# Fitting a nanobody to a charged helical surface

A helical surface rich in charged side chains poses a chemical problem: its acids and bases are already comfortable in water, and a binder that covers them must offer something in return. The site studied here, on a DUF1993 domain-containing protein from Alphaproteobacteria, mixed such residues with histidines and a few aliphatic side chains. The binder was a nanobody (VHH) of 118 residues. All structures and outcomes were computed, and none was checked by experiment.

Target sequence: MIENPNFDDVPISSIEHYLDQSGKLLEIVTQRPDAADLLAVQLAPDTFDTGFHLAVAIQFAARAVCIPGGATVPEIIEPYSITSLHALHREVLEALDNAPSIHWTSKVSHVAGNAHLTQTTADYVLRFAFPNMLFHLSQAYAGLRLSGLPIGKADFDGLHEY

Starting nanobody: QVKLEESGGGLVQAGGSLRLSCAASGRGLEFYSFGWFRQTPGKERELVAAISNDRGRTHYADSVKGRFTISRDNAKSTVYLQMNSLKPEDTAVYYCAAKRLFYEYPYWGPGTQVTVSS

Backbone model:
């Protein structure tokens, strides 16, 4: 019999999984001699670069898990460098380790652009925070692919095998 | 926050066996790799055995291969070190440690003494 996790834990473990995947992508960049150039890649002119997308994806993991219980979220520090991104990643891992238990029916009030939103914690995590984490991680992945890194879907999701 | 606590240390005669346990608590333990380290006075801590979160792959120091076995029971949140054919040079404080990904081990237990007498 396959042991099932507690359903209340599934959204959190999914976020932790992709936080690990962001760390693995960051490590691939770290091993490259052109790491700084890779972080500066933009998918289009005047858009955010790969470094921004990595930083925001990593921070959204903390926003998803920490904000509902009133815990603080590590700040993003510019400029985006290998050193600052690894520091942010470690800080977010620690923040998740220390985060309060989540009460899925409690309310979260937050701002998205100019929008002022109040959502249940479940809706905040599953409709807003986790999808935004994945959006930014996908944009970072795309920037790295555009740059010629030989990464595939397995490097993104850690589940596919080819 | 991950907390680790070792047990099972003690005094044993050469050629004997001991089983160390490391009780882990905290969130996301399934994402952690665990290691057993040992330290004798005047020396740096040395990695003795490690077990990954990825399918339980193991690694052993050459000095203990074939004698020590690391294992983990995720349902009990416990890591074990089975130590067989113990030698006096295995005498040390044994520490359980946990890490995530490629980062250094940030979490450590307080250690348990193993003493192997002739």
């Amino acid at each position: 019999m396959i042991e099932n996790p507690n359903f209340d834990d599934v959204p959190i473990s999914s976020i932790e999984h992709y936080l690990d995947q962001s760390g693995k992508l960051l490590e691939i960049v770290t091993q490259r001699p052109d790491a700084a150039d890779l972080l500066a890649v933009q998918l289009a002119p005047d858009t955010f670069d790969t470094g921004f997308h990595l930083a925001v994806a990593i921070q959204f993991a903390a926003r998803a898990v920490c904000i509902p219980g009133g815990a603080t979220v590590p700040e993003i520090i510019e400029p985006y460098s290998i050193t600052s991104l690894h520091a942010l990643h470690r800080e977010v891992l620690e923040a998740l380790d220390n985060a309060p238990s989540i009460h899925w029916t409690s309310k979260v009030s937050h701002v998205a652009g100019n929008a002022h939103l109040t959502q249940t914690t479940a809706d905040y995590v599953l409709r807003f925070a986790f999808p935004n984490m994945l959006f930014h991680l996908s944009q970072a992945y795309a920037g790295l692919r555009l740059s010629g890194l030989p990464i595939g879907k397995a490097d993104f999701d850690g589940l596919h095998e080819y | 926050q991950v907390k680790l606590e070792e047990s099972g240390g003690g005094l044993v005669q050469a050629g004997g066996s001991l089983r160390l346990s490391c009780a882990a608590s905290g969130r996301g333990l399934e994402f952690y790799s665990f290691g057993w380290f040992r330290q004798t006075p005047g020396k740096e801590r040395e990695l003795v055995a490690a077990i990954s979160n990825d399918r339980g792959r193991t690694h052993y120091a050459d000095s203990v291969k074939g004698r020590f076995t690391i294992s983990r029971d995720n349902a009990k949140s416990t890591v074990y070190l089975q130590m067989n054919s113990l030698k006096p040079e295995d005498t040390a404080v044994y520490y359980c440690a946990a890490k995530r990904l490629f980062y250094e081990y940030p979490y450590w237990g307080p250690g348990t003494q193993v003493t192997v007498s002739s």

Numbering runs sequentially along each chain and follows no antibody scheme.

In the starting model, the binder's CDR3 lay across the target's helices, with Arg100, Leu101, Phe102, Tyr103 and Tyr107 in contact. CDR1 contributed Arg27, Phe31 and Tyr32. In CDR2, Arg55 formed a salt bridge with target Glu161, and framework Gln1 shared a backbone hydrogen bond with target Asp97. Each variant was made from the running best and compared with it.

## 1. Leu101Pro

Proline at binder position 101, in CDR3, ranked worse than the starting leucine. Leucine had rested against target Asp20 and Lys24, whereas the variant could not be placed reliably on the target. Proline has a shorter reach, lacks a backbone NH and restricts the loop's shape, any of which may have disturbed the fit.

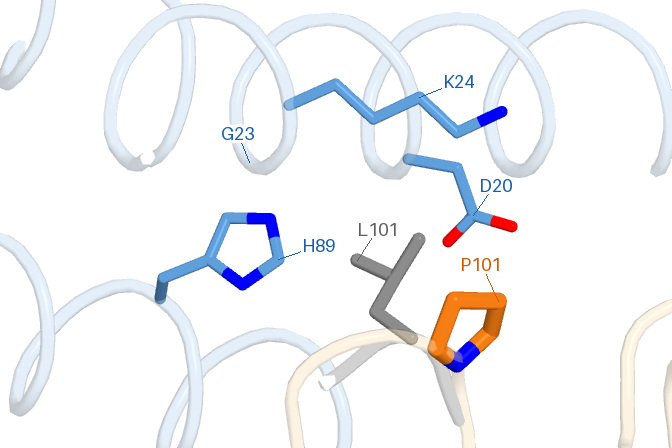
Leu101Pro is laid onto the earlier design's pose near Asp20, Gly23, Lys24 and His89, with the old side chain gray, the new one orange and target residues blue. Throughout, dashed lines are the polar contacts of just the one model drawn; the discussion ignores those that don't recur across predictions.

## 2. Leu101Arg

Arginine at the same position also ranked worse, and no dependable pose emerged. It might have paired with target Asp20, but it would also have brought positive charge near Lys24. Leucine's role was probably to cover the carbon portions of those side chains, a job suited to a compact nonpolar group.

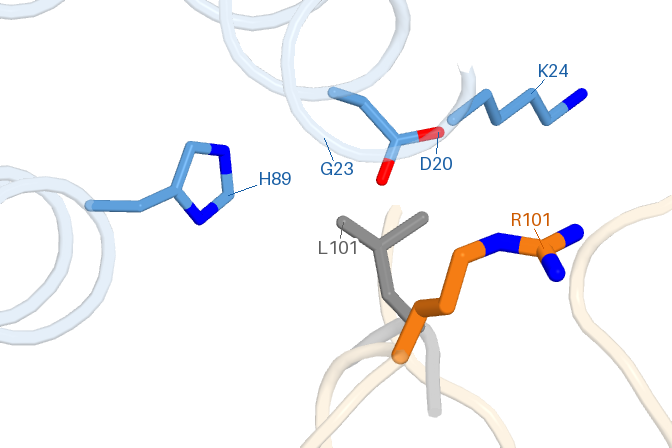
Leu101Arg is shown with target Asp20, Gly23, Lys24 and His89.

## 3. Ser33Asp

The CDR1 replacement Ser33Asp ranked better and became the running best. Neither serine nor aspartate touched the target consistently, so the contacts did not explain the gain. An effect on the nanobody's own loops was possible but unproven.

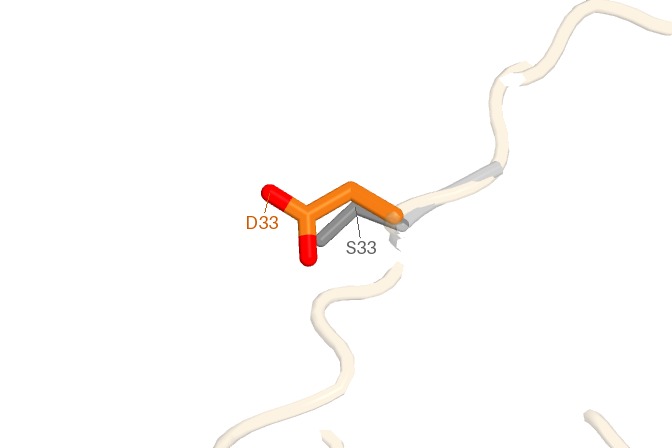
Ser33Asp is shown with no target residue close enough to draw.

## 4. Leu101Ala

With Asp33 carried forward, Leu101Ala ranked far worse. Leucine's contact with target Asp20 and Lys24 gave way to an uncertain placement of the binder. Alanine is nonpolar, but its methyl group was probably too short to fill the space that leucine had occupied.

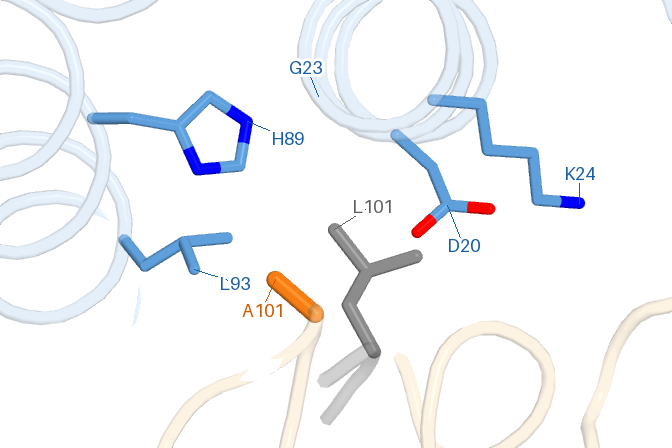
Leu101Ala is shown among target Asp20, Gly23, Lys24, His89 and Leu93.

## 5. Arg100Asn

Replacing Arg100 of CDR3 with asparagine gave a variant that ranked far worse. The arginine had formed salt bridges with target Glu16 and Asp20, hydrogen-bonded to the backbone of Glu16 and leaned against Leu93. The variant had no trustworthy pose. Asparagine can donate hydrogen bonds, but it lacks the charge and length that apparently suited this acidic patch.

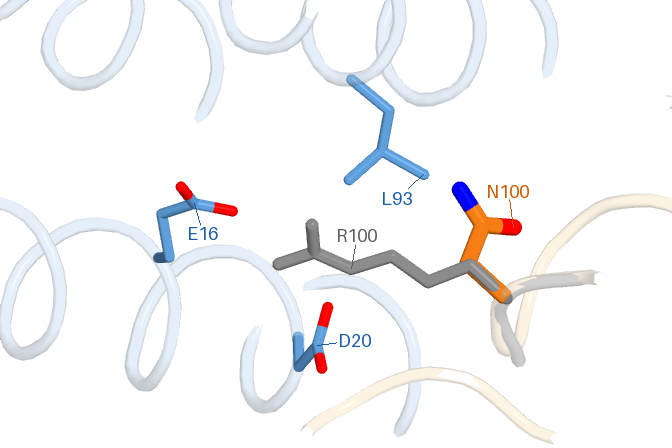
Arg100Asn is superimposed on the earlier design's pose beside target Glu16, Asp20 and Leu93.

## 6. Tyr103Gln

Tyr103Gln, further along CDR3, ranked far worse than the running best. Tyrosine had hydrogen-bonded to target His86 and His89 while lying against His89, Arg90 and Leu93. With glutamine, the complex was not predicted with confidence. An amide retains hydrogen-bonding ability, which suggested that the broad ring or its exact positioning of the hydroxyl mattered.

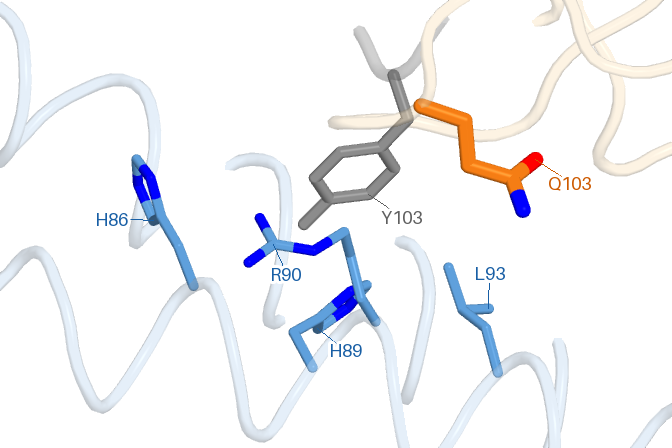
Tyr103Gln is shown with target His86, His89, Arg90 and Leu93.

## 7. Phe102Glu

Glutamate in place of the CDR3 residue Phe102 ranked far worse. The phenyl ring had lain against target Lys24 and Glu27, and the variant found no reliable position. Although glutamate could in principle pair with Lys24, it removed a nonpolar face and risked repulsion from Glu27.

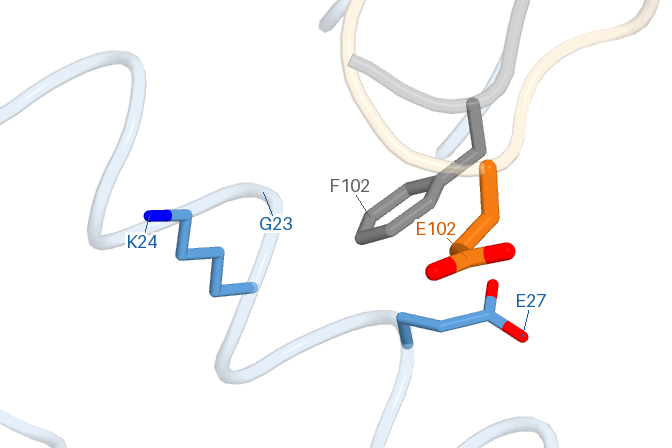
Phe102Glu is shown beside target Gly23, Lys24 and Glu27.

## 8. Leu101Tyr

The variant carrying Leu101Tyr ranked far worse. Leucine had fitted against target Asp20 and Lys24, but tyrosine left the binder's placement unresolved. Its long, rigid ring may have been too bulky here. Taken with the alanine result, this suggested a space with a narrow tolerance for size.

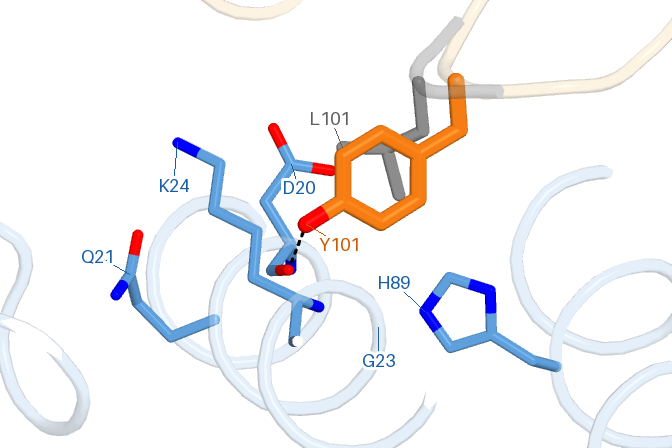
Leu101Tyr is shown among target Asp20, Gln21, Gly23, Lys24 and His89.

## 9. Leu101Ile

Exchanging Leu101 for isoleucine ranked far worse too. No convincing pose preserved the contact with target Asp20 and Lys24. The two residues are isomers of similar hydrophobicity, but isoleucine branches closer to the backbone. Shape, or its effect on the loop, therefore seemed to matter as well as volume.

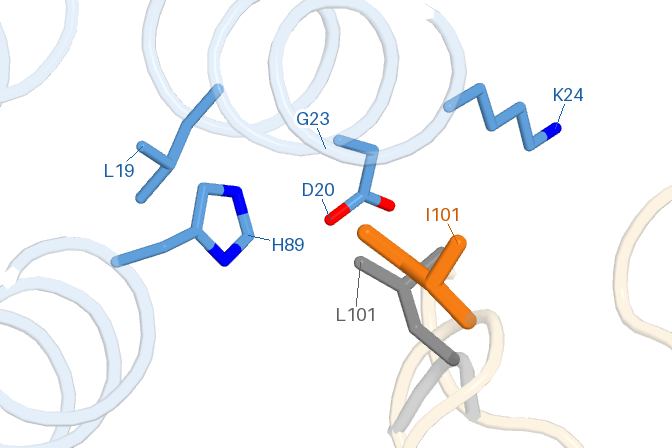
Leu101Ile is shown with target Leu19, Asp20, Gly23, Lys24 and His89.

## 10. Phe31Tyr

In CDR1, Phe31Tyr ranked far worse. Phenylalanine had sat against target Ser13, Glu16 and His17, and the tyrosine variant could not be positioned with confidence. The only addition was a hydroxyl, which may have crowded the helix or been shielded from water without finding a partner.

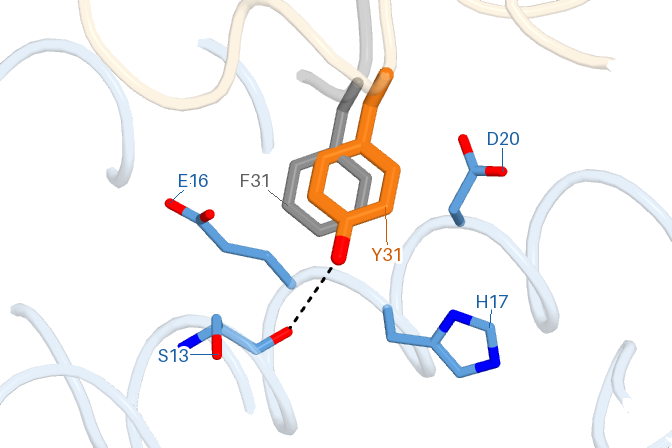
Phe31Tyr is shown near target Ser13, Glu16, His17 and Asp20.

## 11. Tyr32Arg

Tyr32Arg, at the next CDR1 position, ranked better. Tyrosine's hydrogen bond to target Asp97 became a salt bridge from arginine. Elsewhere, binder Arg100 gained close contact with target Glu16, while binder Arg27 lost its hydrogen bond to the backbone of target Ala99.

The likely source of the gain was that arginine offered the same carboxylate both hydrogen-bond donors and an opposite charge. The running best now carried Asp33 and Arg32.

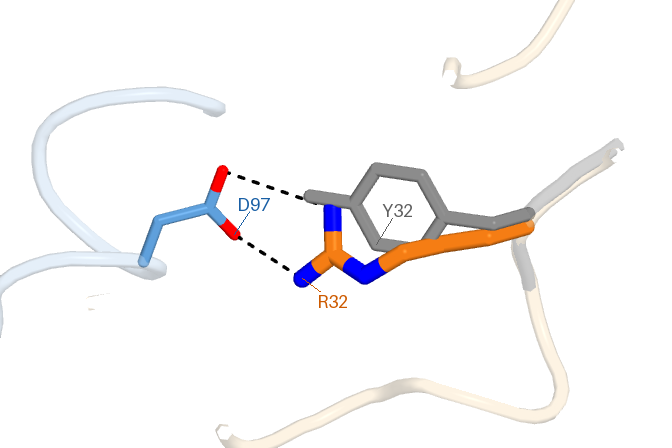
Tyr32Arg is shown with target Asp97.

## 12. Arg27Tyr

When tyrosine replaced Arg27 in CDR1, the design ranked far worse. In the running best this arginine had rested against target Ile12; the variant gave no credible pose. A ring might seem suited to an isoleucine neighbour, so that contact alone did not explain the loss. Arginine's flexibility, or its charge on an acid-rich surface, may have contributed.

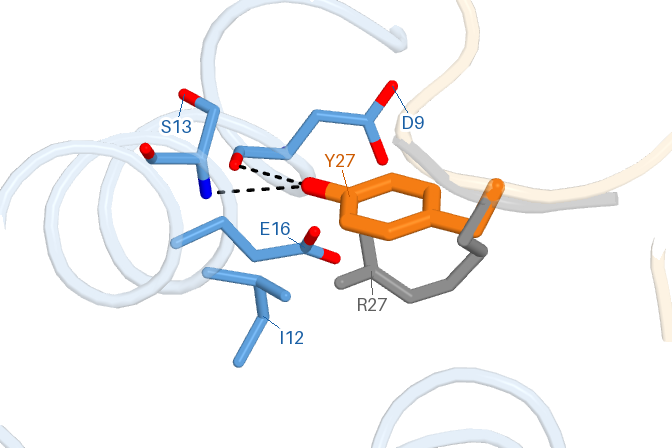
Arg27Tyr is shown near target Asp9, Ile12, Ser13 and Glu16.

## 13. Phe102Leu

Phe102Leu ranked far worse than the running best. The ring had by now settled against target Gly23 and Glu27, and with leucine the pose became uncertain. Glycine leaves a shallow patch on a helix that a flat ring can cover. Since both glutamate and leucine fared poorly, the position probably needed that shape, beyond simply being nonpolar.

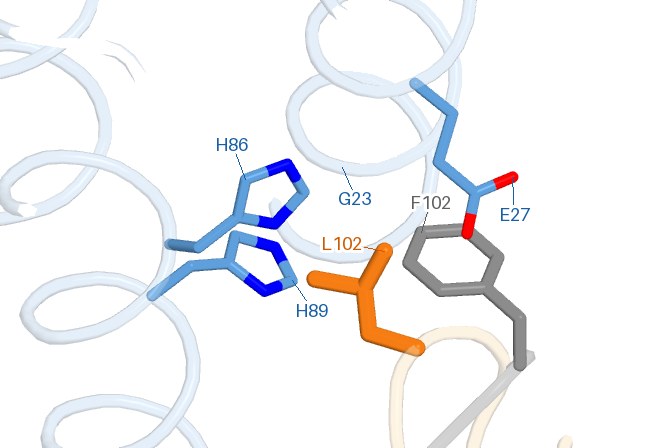
Phe102Leu is shown with target Gly23, Glu27, His86 and His89.

## 14. Leu101Tyr with Arg32 present

Tried in the design containing Arg32, Leu101Tyr again ranked far worse. Leucine still met target Asp20 and Lys24, and tyrosine still yielded no dependable complex. The change in CDR1 had apparently done nothing to ease the demands on this CDR3 position.

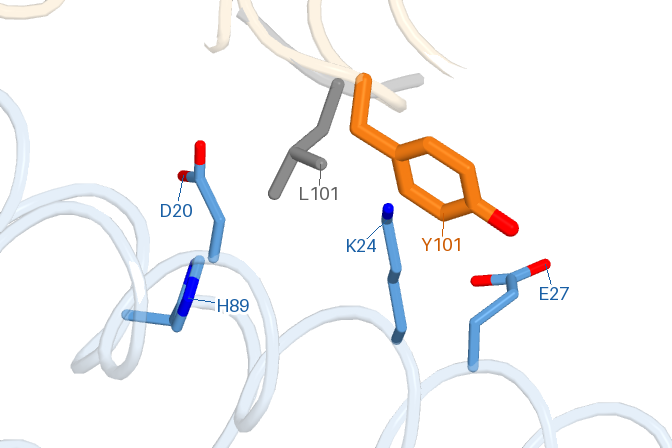
Leu101Tyr is shown beside target Asp20, Lys24, Glu27 and His89.

## 15. Pro106Ala

The CDR3 replacement Pro106Ala ranked far better and joined Asp33 and Arg32 in the running best. Neither proline nor alanine made a lasting contact with the target, leaving the gain without a direct explanation. Alanine restores a backbone NH and allows more conformations, so it may have helped the loop seat its contacting residues.

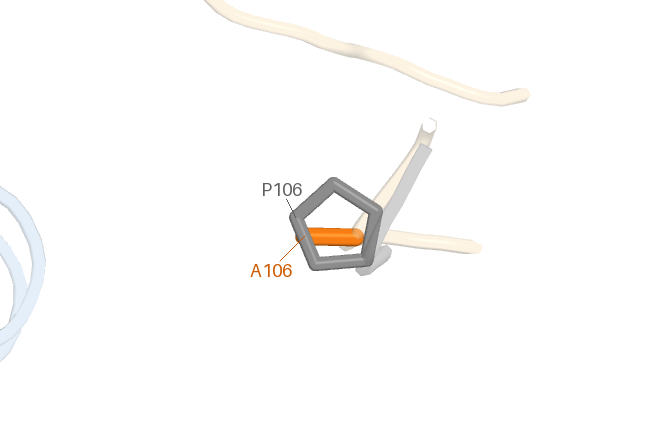
Pro106Ala is shown with no target residue near enough to appear.

## 16. Tyr103Ser

Serine at binder position 103 ranked far worse than tyrosine. In the running best, Tyr103 had hydrogen-bonded to target His89 and nestled against His89, Arg90 and Leu93. The variant could not be placed reliably. Serine kept a hydroxyl but held it close to the backbone, probably out of reach of the histidine, and offered no ring.

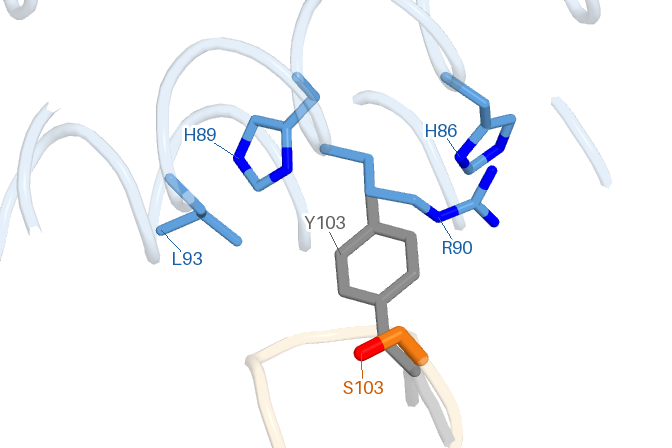
Tyr103Ser is laid over the earlier design's pose near target His86, His89, Arg90 and Leu93.

## 17. Arg27Leu

The variant with Arg27Leu ranked far worse. Arginine now lay along target Ile12 and Glu16 and hydrogen-bonded to the backbone of Leu96, whereas leucine left the pose in doubt. Leucine offers nonpolar surface but no side-chain hydrogen bond. Together with the tyrosine result, this pointed to a need for a long, flexible, positively charged donor.

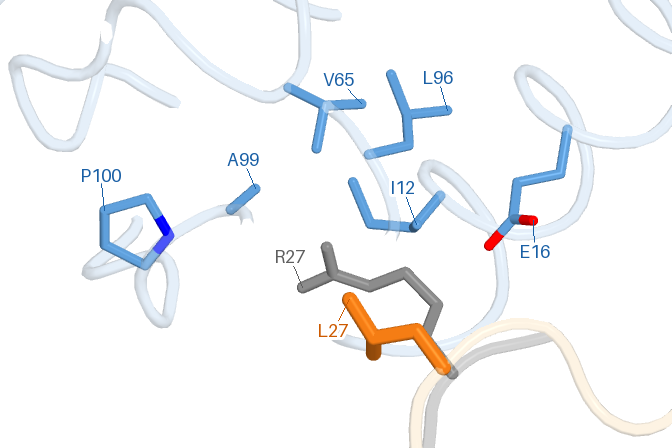
Arg27Leu is shown among target Ile12, Glu16, Val65, Leu96, Ala99 and Pro100.

## 18. Tyr103Gln with Arg32 and Ala106 present

On this background, Tyr103Gln once more ranked far worse. Tyrosine's hydrogen bond to target His89 and its contact with His89, Arg90 and Leu93 had no counterpart in any reliable model of the variant. Neither glutamine nor serine could stand in, so polarity without the ring appeared insufficient.

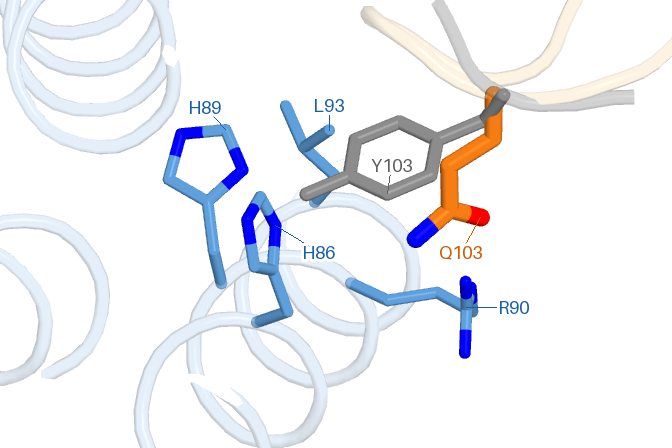
Tyr103Gln is superimposed on the earlier design's pose with target His86, His89, Arg90 and Leu93.

## The resulting design

The best design overall combined Tyr32Arg, Ser33Asp and Pro106Ala. It ranked far better than the start, although its predicted interface was only moderately confident.

Final nanobody: QVKLEESGGGLVQAGGSLRLSCAASGRGLEFRDFGWFRQTPGKERELVAAISNDRGRTHYADSVKGRFTISRDNAKSTVYLQMNSLKPEDTAVYYCAAKRLFYEYAYWGPGTQVTVSS

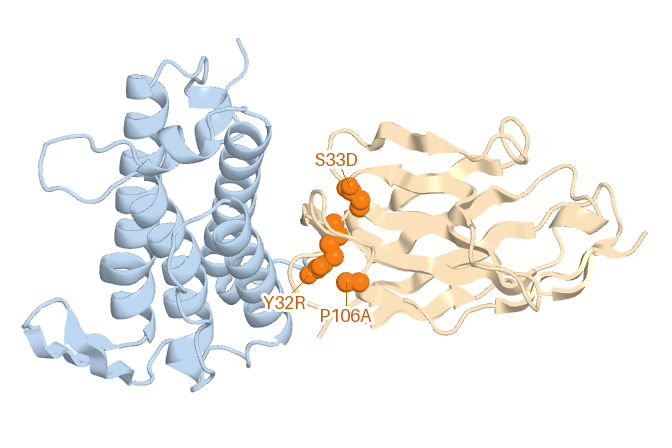
The whole final complex is shown with the target pale blue, the binder pale orange and the side chains that differ from the start as orange spheres.

## What this target wants from a binder

The predictions favored arginine opposite the target's exposed acids. Binder Arg100 paired with target Glu16 and Asp20, and binder Arg32 with target Asp97. Binder Arg27 was also preferred, although its final contacts were with target Ile12, Glu16 and the Leu96 backbone and included no salt bridge.

Around these charges, the predictions favored particular shapes. On the binder, these were an unsubstituted phenyl ring at 31 against target Ser13, Glu16 and His17; leucine at 101 against Asp20 and Lys24; phenylalanine at 102 over Gly23, Glu27 and His86; and tyrosine at 103 against His89, Arg90 and Leu93, hydrogen-bonded to His89. Binder Gln1 and Tyr107 also bonded to target Asp97, but neither was varied. Away from direct contact, aspartate at 33 and alanine at 106 were favored for reasons that remained uncertain.

The predictions argued against removing the charge at binder positions 27 and 100, adding charge at 101 or 102, and giving up the rings at 102 and 103. Even replacements as conservative as Leu101Ile and Phe31Tyr were best avoided on this surface.